# Mutating a minibinder against a YchF/TatD family DNA exonuclease

The binder covers a surface made mostly of loops on its target, a YchF/TatD family DNA exonuclease from Gammaproteobacteria. The patch is rich in arginine, interspersed with phenylalanine, histidine and tyrosine rings.

Target sequence: MGLSLIDIGANLTDKAFRSDLEDVLARAQRANVNHIVVTGTDIEHSRRALDLCGQHSGYLSSTAGIHPHNAASVQTQTIQQLTQIARNKCVVAIGETGLDYFRNFSPRLDQISAFETQLQLAVELELPAFIHDRDSKGELLAILKNFPNLSAVIHCFTGSASLLQDYLDLGLYIGITGWICDERRGLELYQCVNLIPDERLLIETDSPYLIPRSMKPRPRSRRNEPSFLEHVCITLAAARGQTFEHVQQITQQNAKTLFGLDF

Starting binder, 79 residues: MKKYSKGLSEATKEAIREAIERIGESDDHERAFEELAEEFAGDKKAANIFEDIALESFWDPLGERTKEQRAKIVRIYLS

The predicted pose of the binder on its target:
Amino acid sequence: MGLSLIDIGANLTDKAFRSDLEDVLARAQRANVNHIVVTGTDIEHSRRALDLCGQHSGYLSSTAGIHPHNAASVQTQTIQQLTQIARNKCVVAIGETGLDYFRNFSPRLDQISAFETQLQLAVELELPAFIHDRDSKGELLAILKNFPNLSAVIHCFTGSASLLQDYLDLGLYIGITGWICDERRGLELYQCVNLIPDERLLIETDSPYLIPRSMKPRPRSRRNEPSFLEHVCITLAAARGQTFEHVQQITQQNAKTLFGLDF
Amino acid sequence: MKKYSKGLSEATKEAIREAIERIGESDDHERAFEELAEEFAGDKKAANIFEDIALESFWDPLGERTKEQRAKIVRIYLS
């Protein structure tokens, strides 16, 4: 009868958690968040995420990757460092990696190069990819078709139903965040998440970002945290016409399958 | 490319730019946002665009946004 939620993406190395991380984790455990994948977004944060895994063995795992916003900084030594981090058993995915053409904080060619290199690393290490997509205009999809045997999740999906179907046709997992709880910006997502097969559905907070805006009572802070994953799951279950218990069970199993979690 | 600000006057776009800058300069971003949101209460589209820019700039970003990055987000929504 135990409920178990798995947060596939939390930015626990973010400075927002510097002063009270142990309390954040205690609250998550009380909310039945029994595993958290800590997101790495550059070398420093990937290394720090790995260190957190060691401090919380069995409760945390991590990703190791270079976010598209940081793609311009990638050099040969960057990929060597990432590889060293990713060989650790606690690292369960290569990422966060991908394309962000909405913001273009790094040049597109740098983003593509960093993304393709990290996908190749994921293949070599036999790890799934944890993928960022914002407005890639079909280019992310085109690149992924070159890696047909790579397991991956589109993290924090906020795209159209048409794009969702394209990713599902490739066999990708879909990560759902508190975006679905935004009654204005998330309405399109809310209306299409029933298209995701049970076996491809995952949940995450992306904390400290994307606090579920429909939470009542309203939290005193806009800092999201893993304990709020329960509200994401409740909202997702409602959107799919399913019970909380069903969505909780399928998403935890999917996370175990995708990330090779042995517990 | 989606045109988020279609139908807004240039005066309204400038009011939104100024409001975002004032939030960034404030000591309390949430209070500043709530106070400045009242200036757009009579124009639903402007209010929604202001809110989207503010969320993207201050509460949904990967890490803290520089003034230059916030200006780029504003241009994305108001172009």

Nothing here is measured: every structure is computed, and every outcome is judged from the predicted interface. Each step mutates the parent, meaning the best binder so far.

## Step 1: positions 55, 56 and 60

The mutations are L to V at position 55, E to Y at position 56 and D to A at position 60. In helix 3 of the parent, L55 rests against target R185 and R213, and E56 forms salt bridges with target R103 and R134. Loop residue D60 pairs with target R185 and touches L210.

Against the parent, this variant loses heavily on predicted affinity. No reliable bound arrangement emerges. Removing acids from an arginine-rich site is a plausible cause, though the mutations cannot be separated.

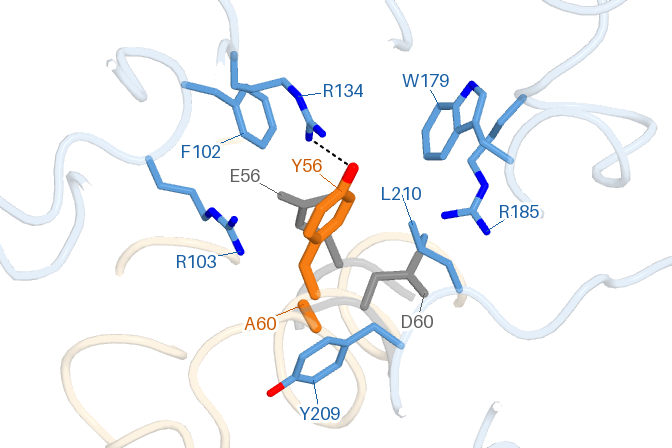
E to Y at position 56 and D to A at position 60 near target R103, R134 and R185, with old side chains gray, new ones orange and target residues blue. These views use one predicted model apiece and draw its polar contacts as dashes; the text follows the consensus of the predictions, so the two can differ.

## Step 2: position 30

E to S at position 30 replaces a helix 2 glutamate that lies against target R222 in a salt bridge.

Predicted binding deteriorates sharply, and the binder cannot be placed with confidence. Serine is short and neutral, suggesting that R222 needs a partner with charge and reach.

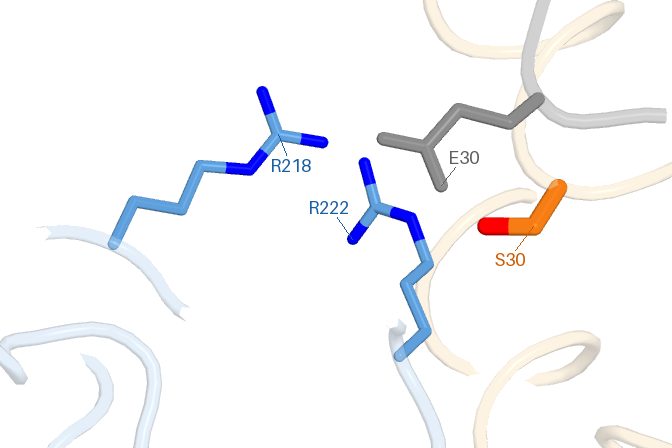
E to S at position 30 near target R218 and R222, with the variant laid onto the parent's pose.

## Step 3: position 52

D to E at position 52 lengthens a helix 3 acid that pairs with target R184 and leans on R185.

The mutation gives a modelled affinity that is severely compromised, with no dependable docking. Since the charge is unchanged, the carboxylate's exact placement probably matters.

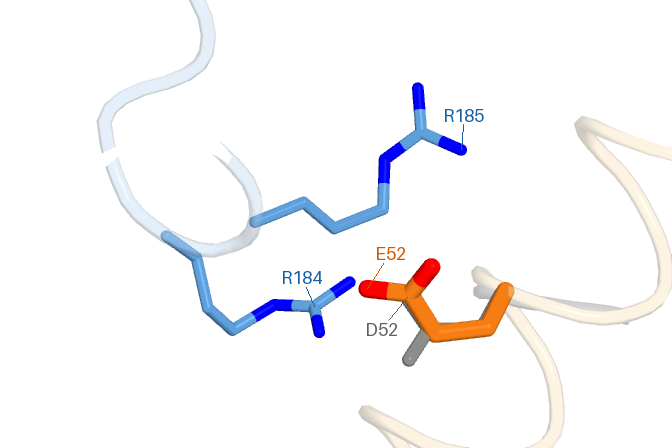
D to E at position 52 near target R184 and R185, with the variant laid onto the parent's pose.

## Step 4: positions 56, 65 and 72

This step combines E to L at position 56, R to A at position 65 and K to E at position 72. Binder E56 bridges to target R103 and R134, while loop residue R65 touches target F105 near R103. In helix 4, K72 also touches target F105 and hydrogen bonds to the backbone of R103 and N104.

The variant loses to the parent by a wide margin on predicted affinity. Its placement is uncertain. Leucine cannot form salt bridges and glutamate cannot donate lysine's hydrogen bonds, so either could contribute.

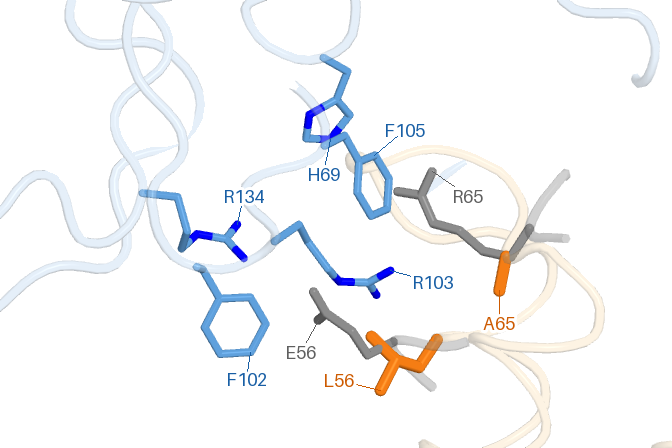
E to L at position 56 and R to A at position 65 near target R103, F105 and R134.

## Step 5: position 55

L to I at position 55 reshapes the helix 3 side chain lying against target R185 and R213.

Computed binding deteriorates. I55 only grazes those arginines, although binder P61 gains contact with target Y209. Leucine, branching farther from the backbone, probably fits their hydrocarbon stems better.

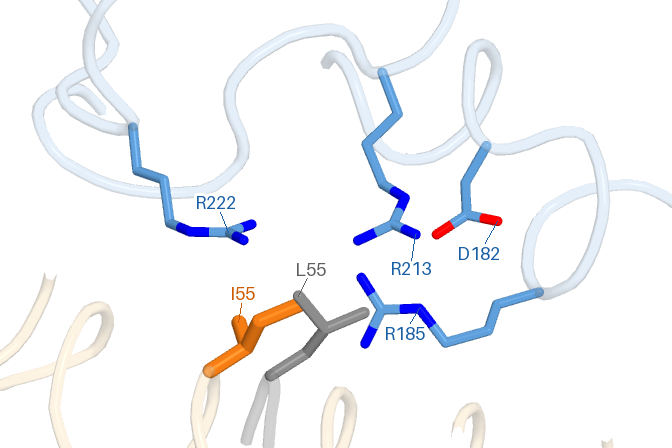
L to I at position 55 near target R185 and R213.

## Step 6: positions 4, 52 and 60

The mutations are Y to Q at position 4, D to N at position 52 and D to T at position 60. Binder Y4, in a loop, sits against target F102, while D52 and D60 pair with target R184 and R185 respectively.

Together they leave predicted affinity badly compromised, and no trustworthy complex results. Neutralizing the aspartates may be responsible, but so may losing the aromatic ring.

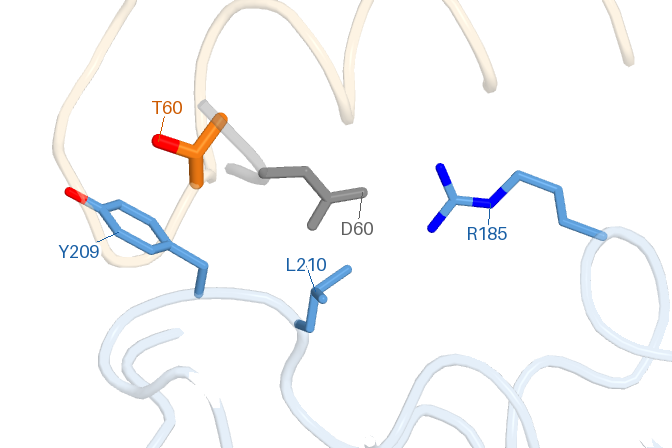
D to T at position 60 near target R185, Y209 and L210, with the variant laid onto the parent's pose.

## Step 7: positions 61, 62 and 72

This variant carries P to Y at position 61, L to M at position 62 and K to Y at position 72. In the binder's loop, P61 brushes target Y209 and L62 nestles among target T41, H67, H69 and Y209. Binder K72 holds the target backbone at R103 and N104 and touches F105.

Against the parent, the variant loses on modelled affinity. Y61 meets target R103 and hydrogen bonds to R134, M62 keeps leucine's partners, and Y72 simply rests on target R103. Losing lysine's hydrogen bonds or proline's rigidity may outweigh the additions.

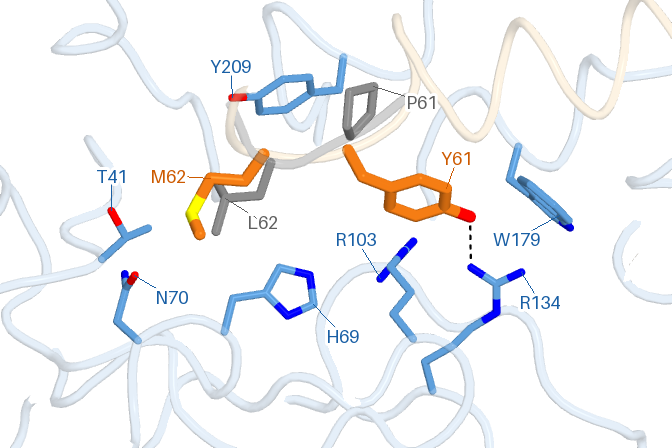
L to M at position 62 and P to Y at position 61 near target H69, R103, R134 and Y209.

## Step 8: position 51

E to G at position 51 removes a helix 3 side chain that bridges to target R184 and R213.

Binding is predicted to deteriorate. The binder docks differently, with the G51 backbone hydrogen bonding to target R222. The salt bridges probably help set its orientation, and glycine may also loosen the helix.

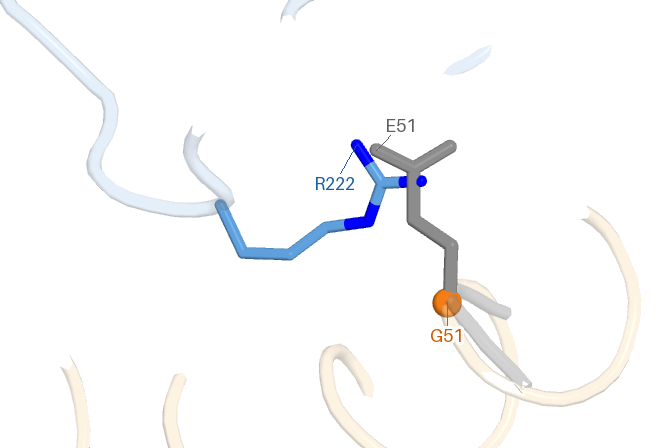
E to G at position 51 near target R222, with the parent laid onto the new pose.

## Step 9: positions 33, 56 and 62

The mutations are F to Y at position 33, E to D at position 56 and L to P at position 62. Binder F33, in helix 2, skims target R222. E56 pairs with target R103 and R134, and L62 contacts target T41, H67, H69 and Y209.

Introduced together, they give a predicted affinity that is improved, and the variant becomes the parent. Y33 settles against target R222, D56 bridges only to R103, and P62 touches H67 and Y209. Proline may stiffen the loop and tyrosine may add packing, but no mutation can be credited alone.

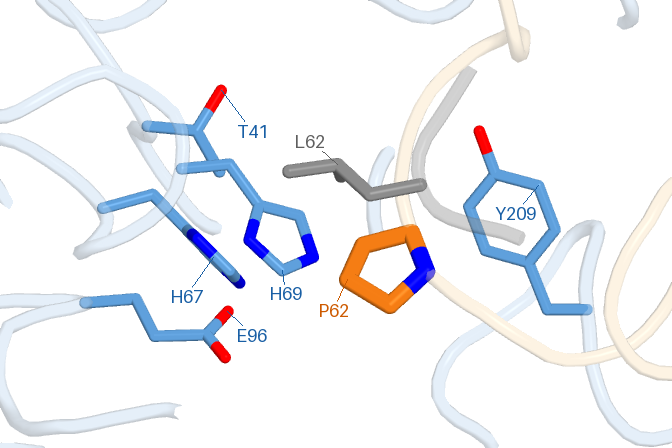
L to P at position 62 near target T41, H67, H69 and Y209.

## Step 10: positions 61, 65 and 77

This step makes P to V at position 61, R to W at position 65 and Y to V at position 77. Binder P61 lightly touches target R103 and Y209, R65 lies on target F105 near R103, and Y77 in helix 4 meets target F102.

The variant loses heavily to the new parent on computed affinity. The binder shifts: V61 reaches target F105, W65 finds no lasting partner, and V77 scarcely reaches F102. Binder D52 gains a bridge to target R185 but nears the like-charged D182, while binder Y4, D56 and W59 lose contacts. Weaker aromatic packing around F102 or tryptophan's bulk could explain the result.

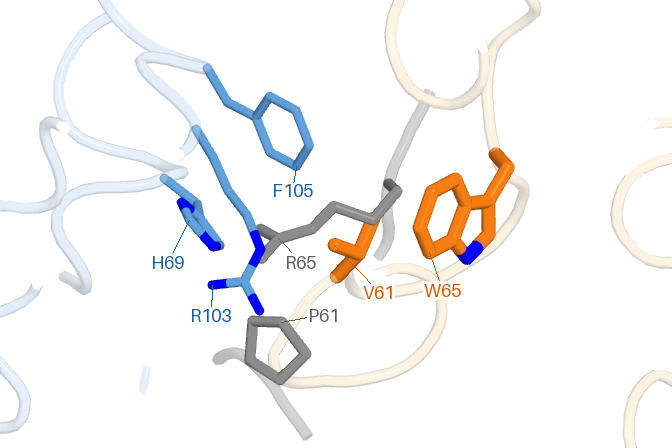
P to V at position 61 and R to W at position 65 near target H69, R103 and F105, with the parent laid onto the new pose.

## Step 11: position 65

R to L at position 65 replaces the loop arginine that touches target F105 beside the positively charged R103.

Predicted binding improves, and the mutation is carried forward. L65 retains the F105 contact. Binder N48 and D60 gain hydrogen bonds to target R184 and the L210 backbone respectively, P62 trades target Y209 for H69, and D56 loses its bridge to R103. Leucine likely relieves charge repulsion while preserving the packing.

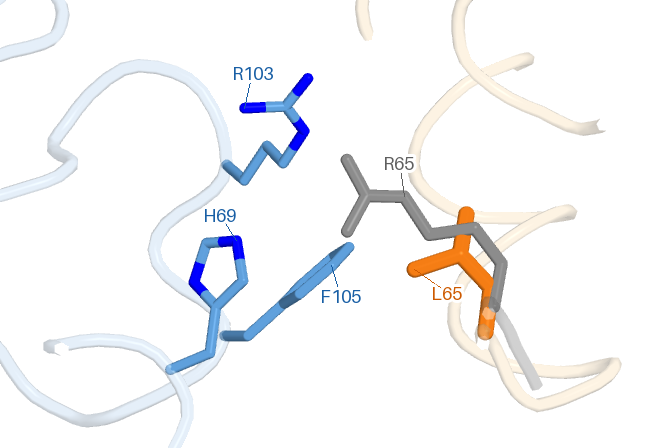
R to L at position 65 near target H69, R103 and F105.

## Step 12: positions 59, 61 and 65

The mutations are W to K at position 59, P to V at position 61 and L to P at position 65. Binder W59, in helix 3, lies against target R222, P61 grazes target Y209, and L65 covers target F105.

The combination gives a modelled affinity that is roughly conserved, and the parent stays. K59 touches target R222 and hydrogen bonds to its backbone and that of P208, V61 meets R103, and P65 keeps F105. Binder E34 and D56 gain salt bridges, while D60 loses its own and L55 and G63 give up contacts. Gains and losses may cancel.

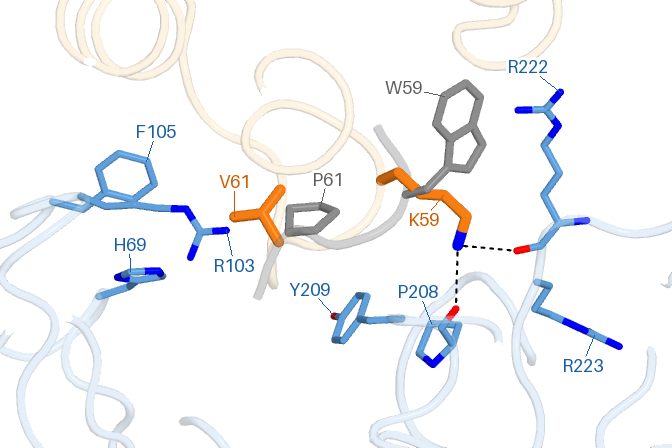
W to K at position 59 and P to V at position 61 near target R103, P208 and R222.

## Step 13: position 61

P to V at position 61 now comes alone, replacing the proline that skims target Y209.

The variant about ties on predicted affinity and is not kept. V61 and D56 engage target R103, and Y33 meets target R222, but L55 leaves target R185 and G63 loses its backbone bond to Y209. This looks like an even trade, and implies that the other mutations in step 12 are jointly tolerated.

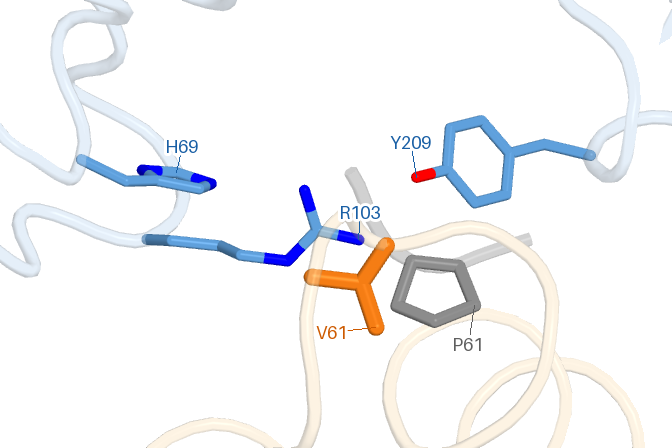
P to V at position 61 near target H69, R103 and Y209.

## Step 14: positions 30, 39 and 59

This step combines E to D at position 30, E to L at position 39 and W to K at position 59. Binder E30 and W59 both touch target R222, E30 with a salt bridge. E39, in helix 2, has no persistent target contact.

Modelled binding deteriorates. D30 touches R222 without the bridge, K59 bonds to that residue's backbone, and L39 remains unengaged. Binder E34 and D56 gain salt bridges, while N48 and I73 lose contacts. Given step 2, the shortened acid is a reasonable suspect, though it is not isolated.

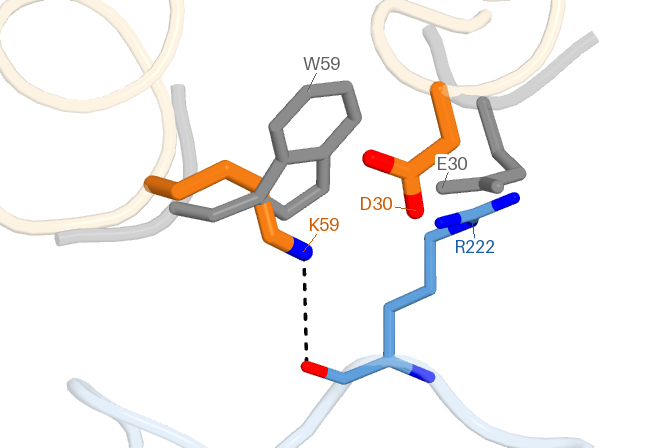
W to K at position 59 and E to D at position 30 near target R222.

## Step 15: positions 51, 52 and 73

The mutations are E to D at position 51, D to L at position 52 and I to L at position 73. Binder E51 pairs with target R184 and R213, D52 pairs with R184, and I73 in helix 4 rests on target R103 and F105.

Introduced into the parent, they leave predicted affinity greatly compromised. D51 keeps its bridges and adds target R222, L52 lies against R184 and R185, and L73 only brushes F102 and R103. Despite gains elsewhere, binder E30 loses target R222 and Y4 loses F102. The missing charge at position 52 may contribute, as may these lost contacts.

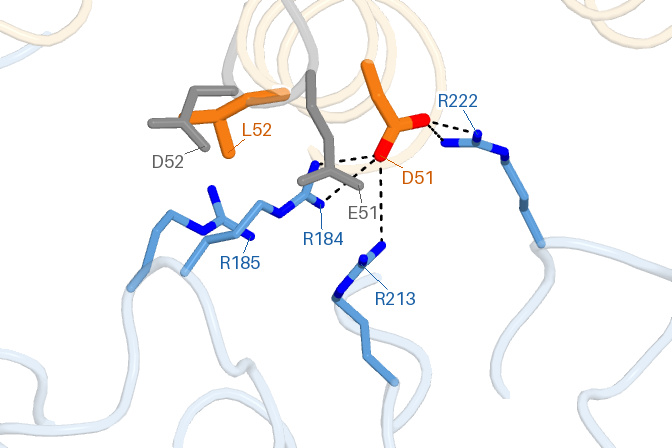
E to D at position 51 and D to L at position 52 near target R184, R185, R213 and R222.

## What this target wants from a binder

The best design by prediction comes from step 11. It carries F to Y at position 33, E to D at position 56, L to P at position 62 and R to L at position 65, and its interface is modelled with confidence.

Final sequence: MKKYSKGLSEATKEAIREAIERIGESDDHERAYEELAEEFAGDKKAANIFEDIALDSFWDPPGELTKEQRAKIVRIYLS

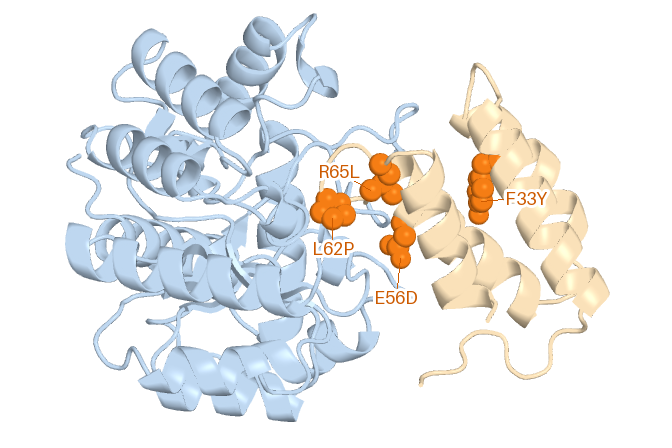
The final complex, with the target pale blue, the binder pale orange and side chains that differ from the start as orange spheres.

The predictions favor well-placed acids facing the target's basic residues: binder E30 at R222, E51 at R184 and R213, and D52 at R184. Binder D60 at target R185 and E64 at K15 fit this pattern, though neither is tested alone.

For packing, they favor leucine at position 55 against target R185 and a modest nonpolar residue at position 65 against F105. Binder Y4, I76 and Y77 gather around target F102, I73 covers R103 and F105, and K72 hydrogen bonds to the nearby target backbone. Binder Y33, D56 and P62 are supported only as a set, while positions 59 and 61 show some tolerance.

The predictions argue against stripping the acid from position 30 or 51, lengthening it at 52, branching near the backbone at 55, or leaving a positive charge at 65 beside target R103.